# Reshaping a minibinder against aspartate kinase

The target was aspartate kinase from Actinomycetes.

Target sequence: MNVELRLLSRAYSVCRLPAGSALPAPPRTAELYGLTVTAEEVSVVCAMGEEPRGARIESGWSALRVAGELDFSLVGILSSLTAPLAEAGVSVFALSTFDTDYLLVRSAELTPALEALRARGHLISKG

Starting binder sequence: SASGLPARVEIEYDDEGDPFAVIEASKDVDVDAVFALGEEQAAEVERRAGEPINPFLDLFVRGDEFVLVVSDVANAGRWRRARRR

Backbone model:
Amino acid sequence: MNVELRLLSRAYSVCRLPAGSALPAPPRTAELYGLTVTAEEVSVVCAMGEEPRGARIESGWSALRVAGELDFSLVGILSSLTAPLAEAGVSVFALSTFDTDYLLVRSAELTPALEALRARGHLISKG
Amino acid sequence: SASGLPARVEIEYDDEGDPFAVIEASKDVDVDAVFALGEEQAAEVERRAGEPINPFLDLFVRGDEFVLVVSDVANAGRWRRARRR
Repeated sequence: MNVELRLLSRAYSVCRLPAGSALPAPPRTAELYGLTVTAEEVSVVCAMGEEPRGARIESGWSALRVAGELDFSLVGILSSLTAPLAEAGVSVFALSTFDTDYLLVRSAELTPALEALRARGHLISKG
Repeated sequence: SASGLPARVEIEYDDEGDPFAVIEASKDVDVDAVFALGEEQAAEVERRAGEPINPFLDLFVRGDEFVLVVSDVANAGRWRRARRR
């Protein structure tokens, strides 16, 4: 199974605020932005430098966007991406948006991440 | 919509038959107002589910709009597969 991935141009932060926190204003434009509210927390994924004040921040993520259409019931796609990363010892944070999936990997581990994905036949472009 | 915001609301069903709401609003609308509408839609999702839910509200930026998806946390992620069919 060949999946096409696009490496996003910016580095990302994963941010957490306590449940009930005031909602940060989303940016006007973004390659990737998510704001999630549950009973447990307010969570933000955003470009580095756009983090909400007062959040617990984990910076230094590179983002790979899944390009193309995913079959709605195909359960092997995520495994075909995450398994080679796990074998390479690369931590992954997976994020689904309205349009597609993203895989966030530590920027320091990006090279082994891309090597592992390419070795499985996945296509990586920059963008 | 119940709030009167310039927003489009749709209740859809995932592959397991569980309801979720999709709210599309201009990025000129205050994010707090979009989430307040989302909380209203969580009540409607719960009514259609016929059982209590634990609301999971996901906001994304998409072109000139906010897209807010409201689902039961137990069902998070399934709405995306349903939308892709």

All structures and binding effects described here were computed, not measured.

## Round 1

The binder was altered by Leu57→His/Arg84→Phe. Leu57, on strand 3, had shared a backbone hydrogen bond with target Val37, and loop residue Arg84 had rested against target Thr100. The predicted grip loosened sharply, leaving the starting design as the current lead. No reliable binding mode emerged, and the two replacements could not be judged separately.

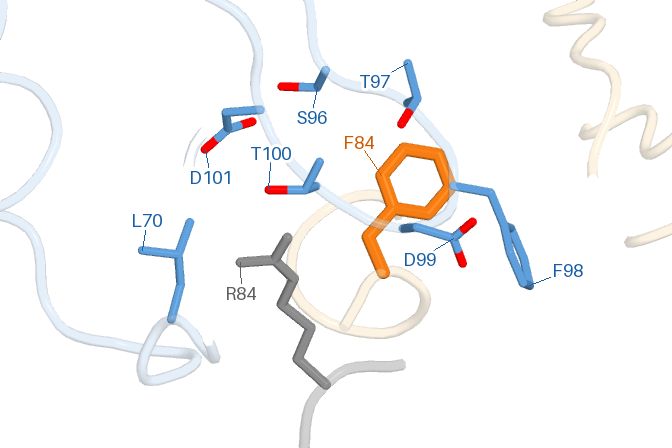
Arg84→Phe overlaid on the earlier pose near target Thr100, with the old side chain gray, the new one orange and target residues blue. In every panel, a dashed line is a polar contact in that particular model; a bond that most other predictions lack is treated as absent in the text.

## Round 2

Asp15→Leu/Leu59→Val changed a binder loop residue without lasting contacts and a strand 3 residue that both touched target Leu35 and paired with its backbone. The modelled interaction was far weaker than the current lead's. Val59 kept both contacts, but binder Phe35 lost target Val37, which binder Leu57 now touched. The shorter valine may have filled this hydrophobic patch poorly, though it was not tested alone.

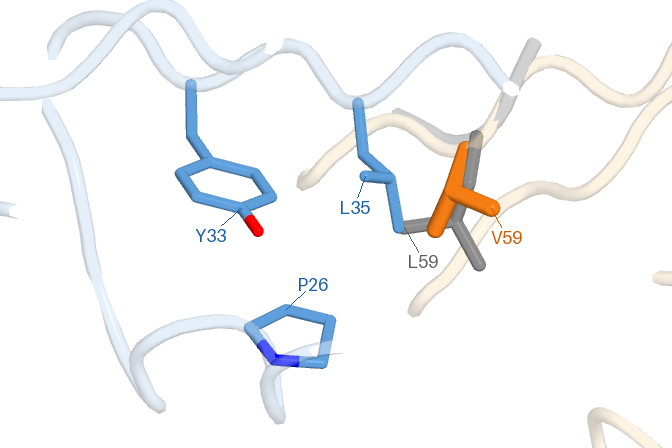
Leu59→Val beside target Pro26, Tyr33 and Leu35.

## Round 3

Next came Asn54→Glu/Phe66→Val. The loop asparagine had grazed target Ala39, and the strand 4 phenylalanine had leaned on target Pro26. Predicted affinity was roughly retained, and the current lead stood. Glu54 found no steady partner, while Val66 still reached the proline, suggesting that this contact did not require an aromatic ring.

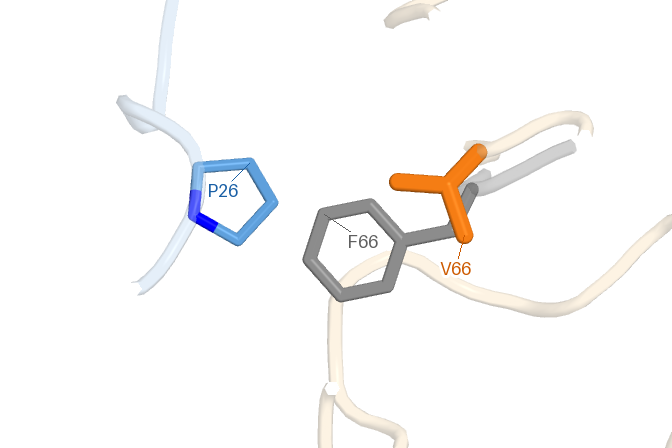
Phe66→Val next to target Pro26.

## Round 4

Phe60→Val replaced a strand 3 ring that had lain against target Thr97 and Phe98. Predicted binding improved, and this variant became the current lead. Val60 kept only the threonine contact, while binder Val61 gained a backbone hydrogen bond to target Tyr33. Removing the phenyl ring perhaps let the two strands settle together and extend their pairing.

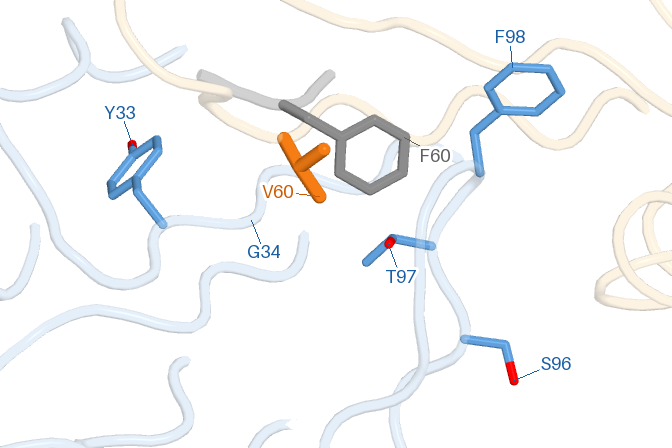
Phe60→Val among target Tyr33, Thr97 and Phe98.

## Round 5

The binder was altered by Asn54→Ile/Leu59→Phe, in the loop skimming target Ala39 and at the strand position paired with target Leu35. Its computed grip slackened greatly, and the pair was dropped. The complex could not be modelled with confidence, so there were no contacts to show which replacement did the damage.

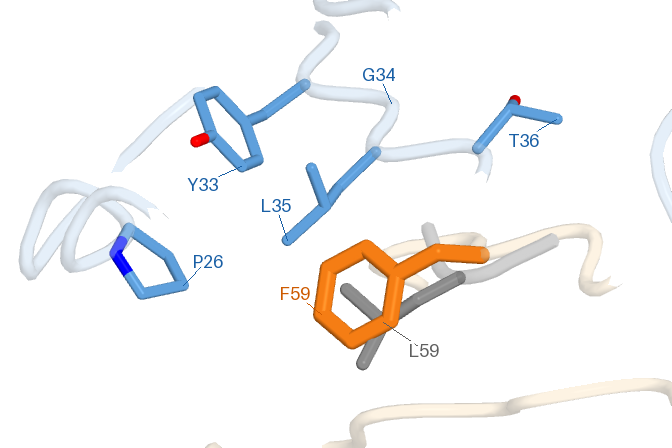
Leu59→Phe overlaid on the earlier pose near target Pro26, Tyr33 and Leu35.

## Round 6

Phe56→Glu/Val60→His put polar groups on binder strand 3, where Phe56 had touched target Thr36 and Val60 target Thr97. Carrying both, the binder formed a stronger predicted interaction and became the current lead. Glu56 lay against target Thr36 and Thr38. His60 contacted target Thr97 and Phe98 and hydrogen-bonded to target Asp99. Polar side chains plausibly suited this threonine-rich surface, although the credit could not be divided between them.

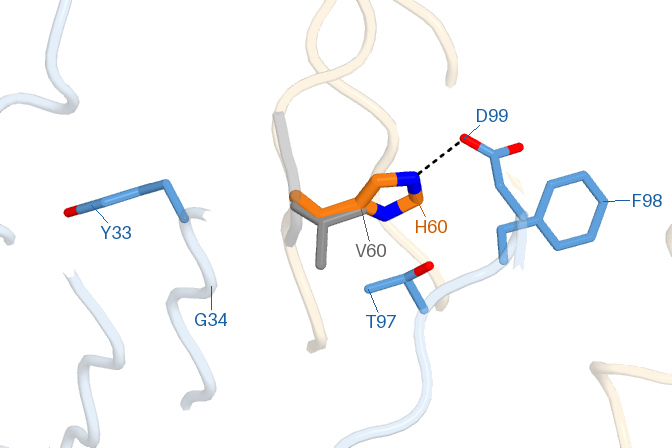
Val60→His beside target Thr97, Phe98 and Asp99.

## Round 7

Phe35→Arg/Arg80→Lys involved two separate patches. Binder Phe35, on helix 1, had nestled among target Leu23, Leu35 and Val37, while loop residue Arg80 had touched target Thr100 and formed a salt bridge with target Asp101. Predicted affinity fell far below the current lead's. Arg35 hydrogen-bonded to the backbone of target Ser21 but kept only Leu23 of its hydrophobic partners, and Lys80 touched target Ser96 without the salt bridge. Either loss could have mattered.

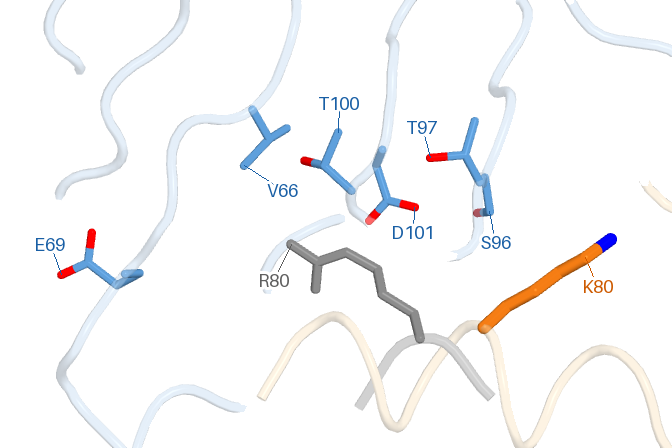
Arg80→Lys near target Ser96, Thr100 and Asp101.

## Round 8

Phe35→Tyr added a hydroxyl to the binder ring facing target Leu23, Leu35 and Val37. Predicted binding deteriorated severely, so phenylalanine stayed. There was no trustworthy pose to inspect, but this aliphatic patch probably offered the hydroxyl little room and no hydrogen-bonding partner.

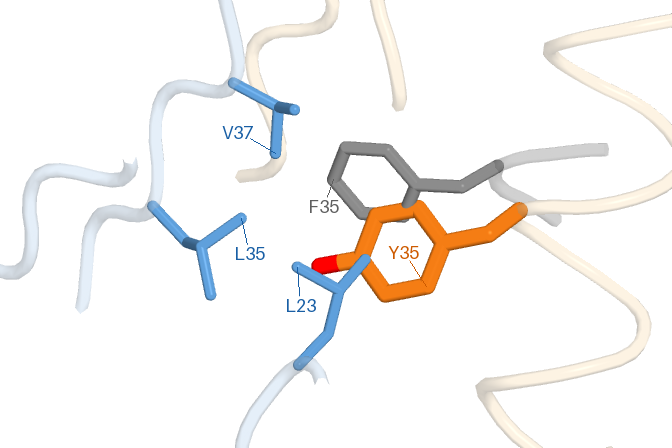
Phe35→Tyr with target Leu23, Leu35 and Val37.

## Round 9

The binder received Leu59→Asn/Arg83→Phe. Its Leu59 had contacted target Tyr33 and Leu35, and its loop residue Arg83 had rested on target Phe98. The modelled grip was much looser than the current lead's, and no dependable pose emerged. Burying a polar amide at position 59 seemed a likely cost, though Phe83 may have contributed.

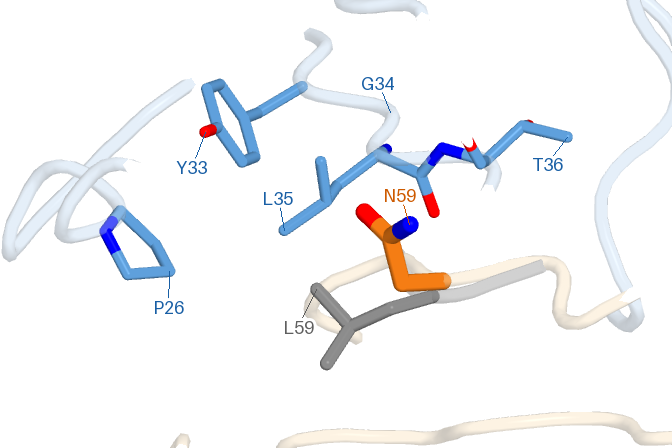
Leu59→Asn overlaid on the earlier pose beside target Tyr33 and Leu35.

## Round 10

Trp79→Tyr exchanged a binder loop aromatic that had covered target Ser96, Thr97 and Phe98. The predicted interaction about matched that of the current lead, which was kept. Tyr79 still touched target Thr97 and Phe98 and made a hydrogen bond to the Ser96 backbone, which may have compensated for its smaller ring.

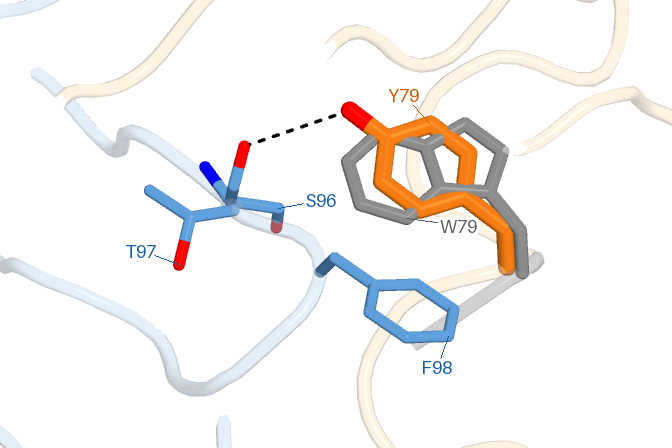
Trp79→Tyr against target Ser96, Thr97 and Phe98.

## Round 11

Phe35→Gln placed a flexible amide where the binder's helix had met target Leu23, Leu35 and Val37. Computed affinity was greatly diminished, and the replacement was discarded. Gln35 reached only target Leu23, and binder His60 lost its hydrogen bond to target Asp99. Together with the tyrosine result, this suggested that the patch needed a wholly nonpolar partner.

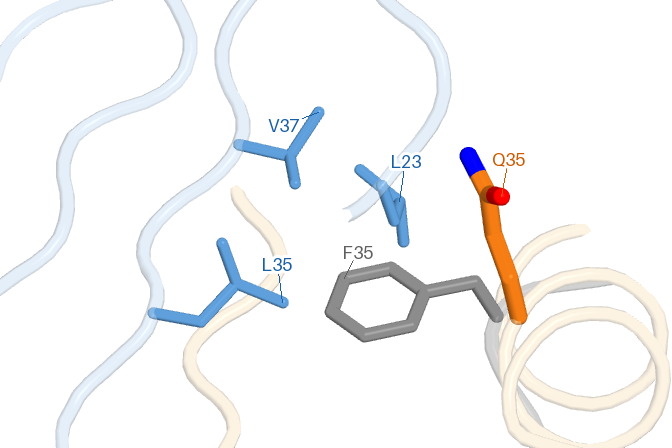
Phe35→Gln facing target Leu23, Leu35 and Val37.

## Round 12

Lys27→Ser/Glu39→Tyr changed a binder loop lysine hydrogen-bonded to the backbone of target Arg28 and a helix 1 glutamate with no stable contact. Predicted binding improved, making this the current lead. Ser27 kept the hydrogen bond and also nestled against the arginine, while Tyr39 only brushed target Val37. Binder Leu59 now reached target Pro26, and binder Val61 reached target Thr29 and Ala30. A small, neutral residue beside the arginine may have let that target loop draw closer, but neither replacement was tested alone.

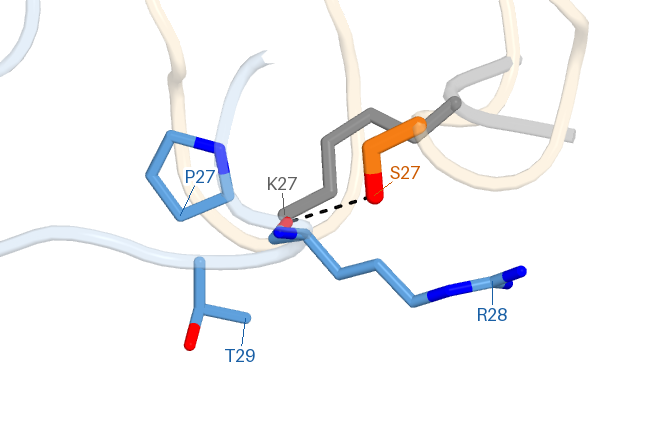
Lys27→Ser alongside target Pro27, Arg28 and Thr29.

## Round 13

The binder was altered by Ser27→Trp/Asp64→Arg. Ser27 had held target Arg28, and loop residue Asp64 had lightly touched target Arg28 and Thr29. The predicted grip loosened, so the current lead stood. Trp27 lay against the arginine without the backbone hydrogen bond, and Arg64 made no lasting contact. The missing bond, or added positive charge near target Arg28, could explain the decline.

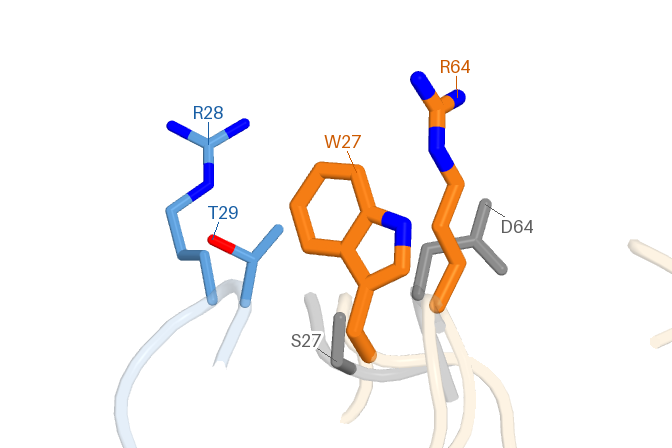
Ser27→Trp/Asp64→Arg near target Arg28 and Thr29.

## Round 14

Ala82→Tyr/Arg83→Gln modified the binder's tail, where Ala82 had just reached target Phe72 and Arg83 no longer had a steady partner. The computed interaction was about as strong as the current lead's, and the pair was not kept. Tyr82 grazed target Leu74 and Gln83 stayed unengaged, consistent with both positions being peripheral.

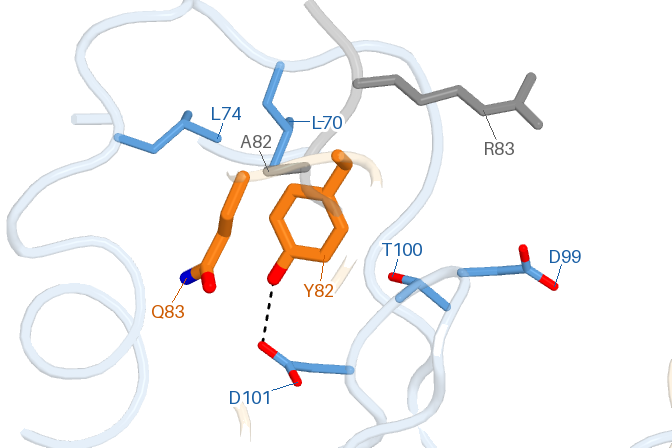
Ala82→Tyr/Arg83→Gln near target Leu74 and Thr100, with the old binder overlaid on the new pose.

## Round 15

Glu56→Gln/Gly63→Leu neutralized the binder residue lying on target Thr36 and Thr38 and enlarged a loop glycine that had skimmed target Arg28 and Thr29. Predicted affinity dropped far below the current lead's, and the binder could not be placed reliably. The turn between its strands 3 and 4 may have needed glycine's backbone freedom, although the lost charge could also have mattered.

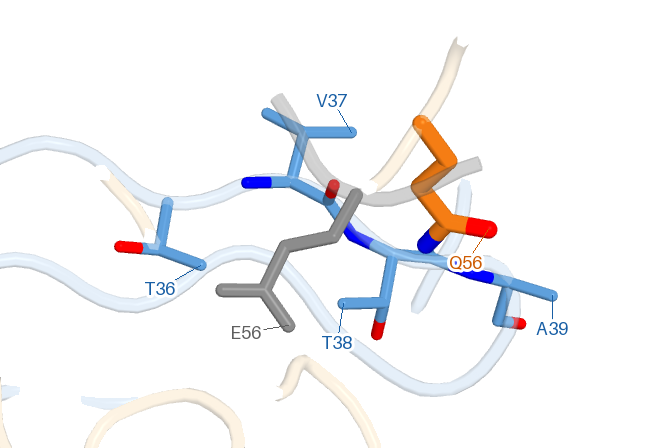
Glu56→Gln overlaid on the earlier pose by target Thr36 and Thr38.

## Round 16

Val31→Leu/Val61→Glu replaced two binder valines. Val31, on helix 1, had touched target Pro26. Val61, on strand 3, had sat among target Thr29, Ala30 and Tyr33, pairing with the tyrosine's backbone. Modelled binding deteriorated drastically, and the current lead stayed. No convincing pose remained. A partly buried carboxylate was a plausible cause, as was crowding by the larger leucine.

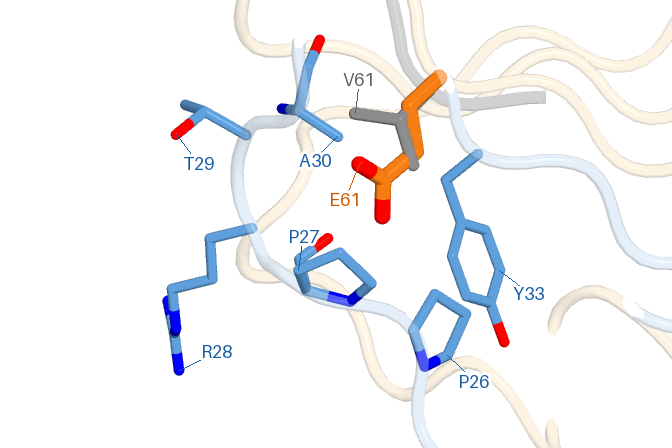
Val61→Glu overlaid on the earlier pose among target Thr29, Ala30 and Tyr33.

## Round 17

The binder was altered by Leu59→Phe alone, where leucine had contacted target Pro26, Tyr33 and Leu35. Its predicted grip stayed about as it was, and leucine was kept. Phe59 preserved those contacts and the backbone hydrogen bond, so the site apparently had room for a ring. That cast suspicion on Asn54→Ile in round 5, although the binder had changed elsewhere since then.

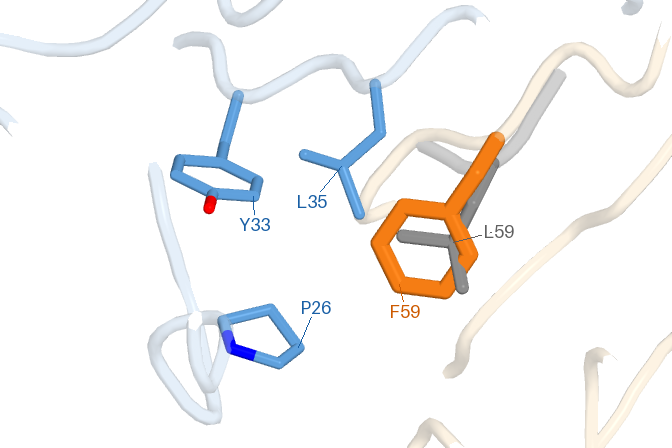
Leu59→Phe against target Pro26, Tyr33 and Leu35.

## The best design and the target's preferences

The round 12 variant ranked highest, with far better predicted binding than the start. Relative to that start, it carried Lys27→Ser/Glu39→Tyr/Phe56→Glu/Phe60→His.

Final sequence: SASGLPARVEIEYDDEGDPFAVIEASSDVDVDAVFALGYEQAAEVERRAGEPINPELDLHVRGDEFVLVVSDVANAGRWRRARRR

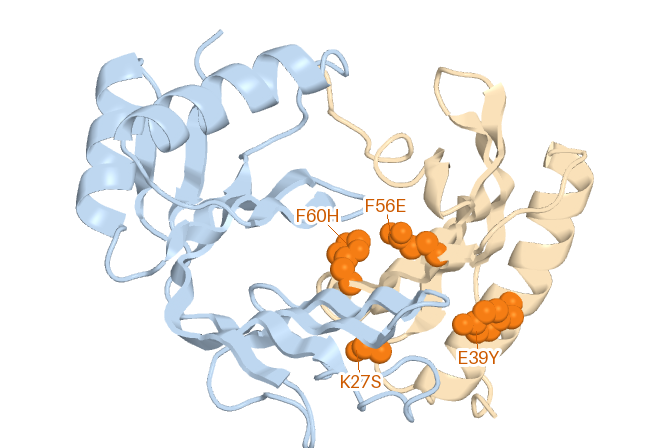
The final complex, with the target pale blue, the binder pale orange and side chains that differ from the start shown as orange spheres.

The predictions favored a binder that paired strand to strand with the target, with backbone hydrogen bonds from binder Leu57, Leu59 and Val61 to target Val37, Leu35 and Tyr33, respectively.

On one side of that pairing, they favored nonpolar side chains. The clearest case was binder Phe35, against target Leu23, Leu35 and Val37. Leucine or phenylalanine served at binder position 59, with valine at 61, while binder Val31 and Phe66 covered target Pro26.

On the other side, the favored binder was more polar. Its Glu56 and Asp58 met the target's strand threonines, its His60 and Arg62 engaged target Asp99, and its Arg80 formed a salt bridge with target Asp101. Target Phe98 was cradled by binder Phe20, Val22, Val67, Val69 and Trp79, where tyrosine did about as well. At the rim, the binder's small Ser27 hydrogen-bonded to the backbone of target Arg28.

The predictions argued most directly against polar groups at binder position 35, even a single hydroxyl. Less certainly, because these came in paired replacements, they disfavored a short or polar residue at 59, a charge at 61, histidine at 57 and bulk at 27 or 63.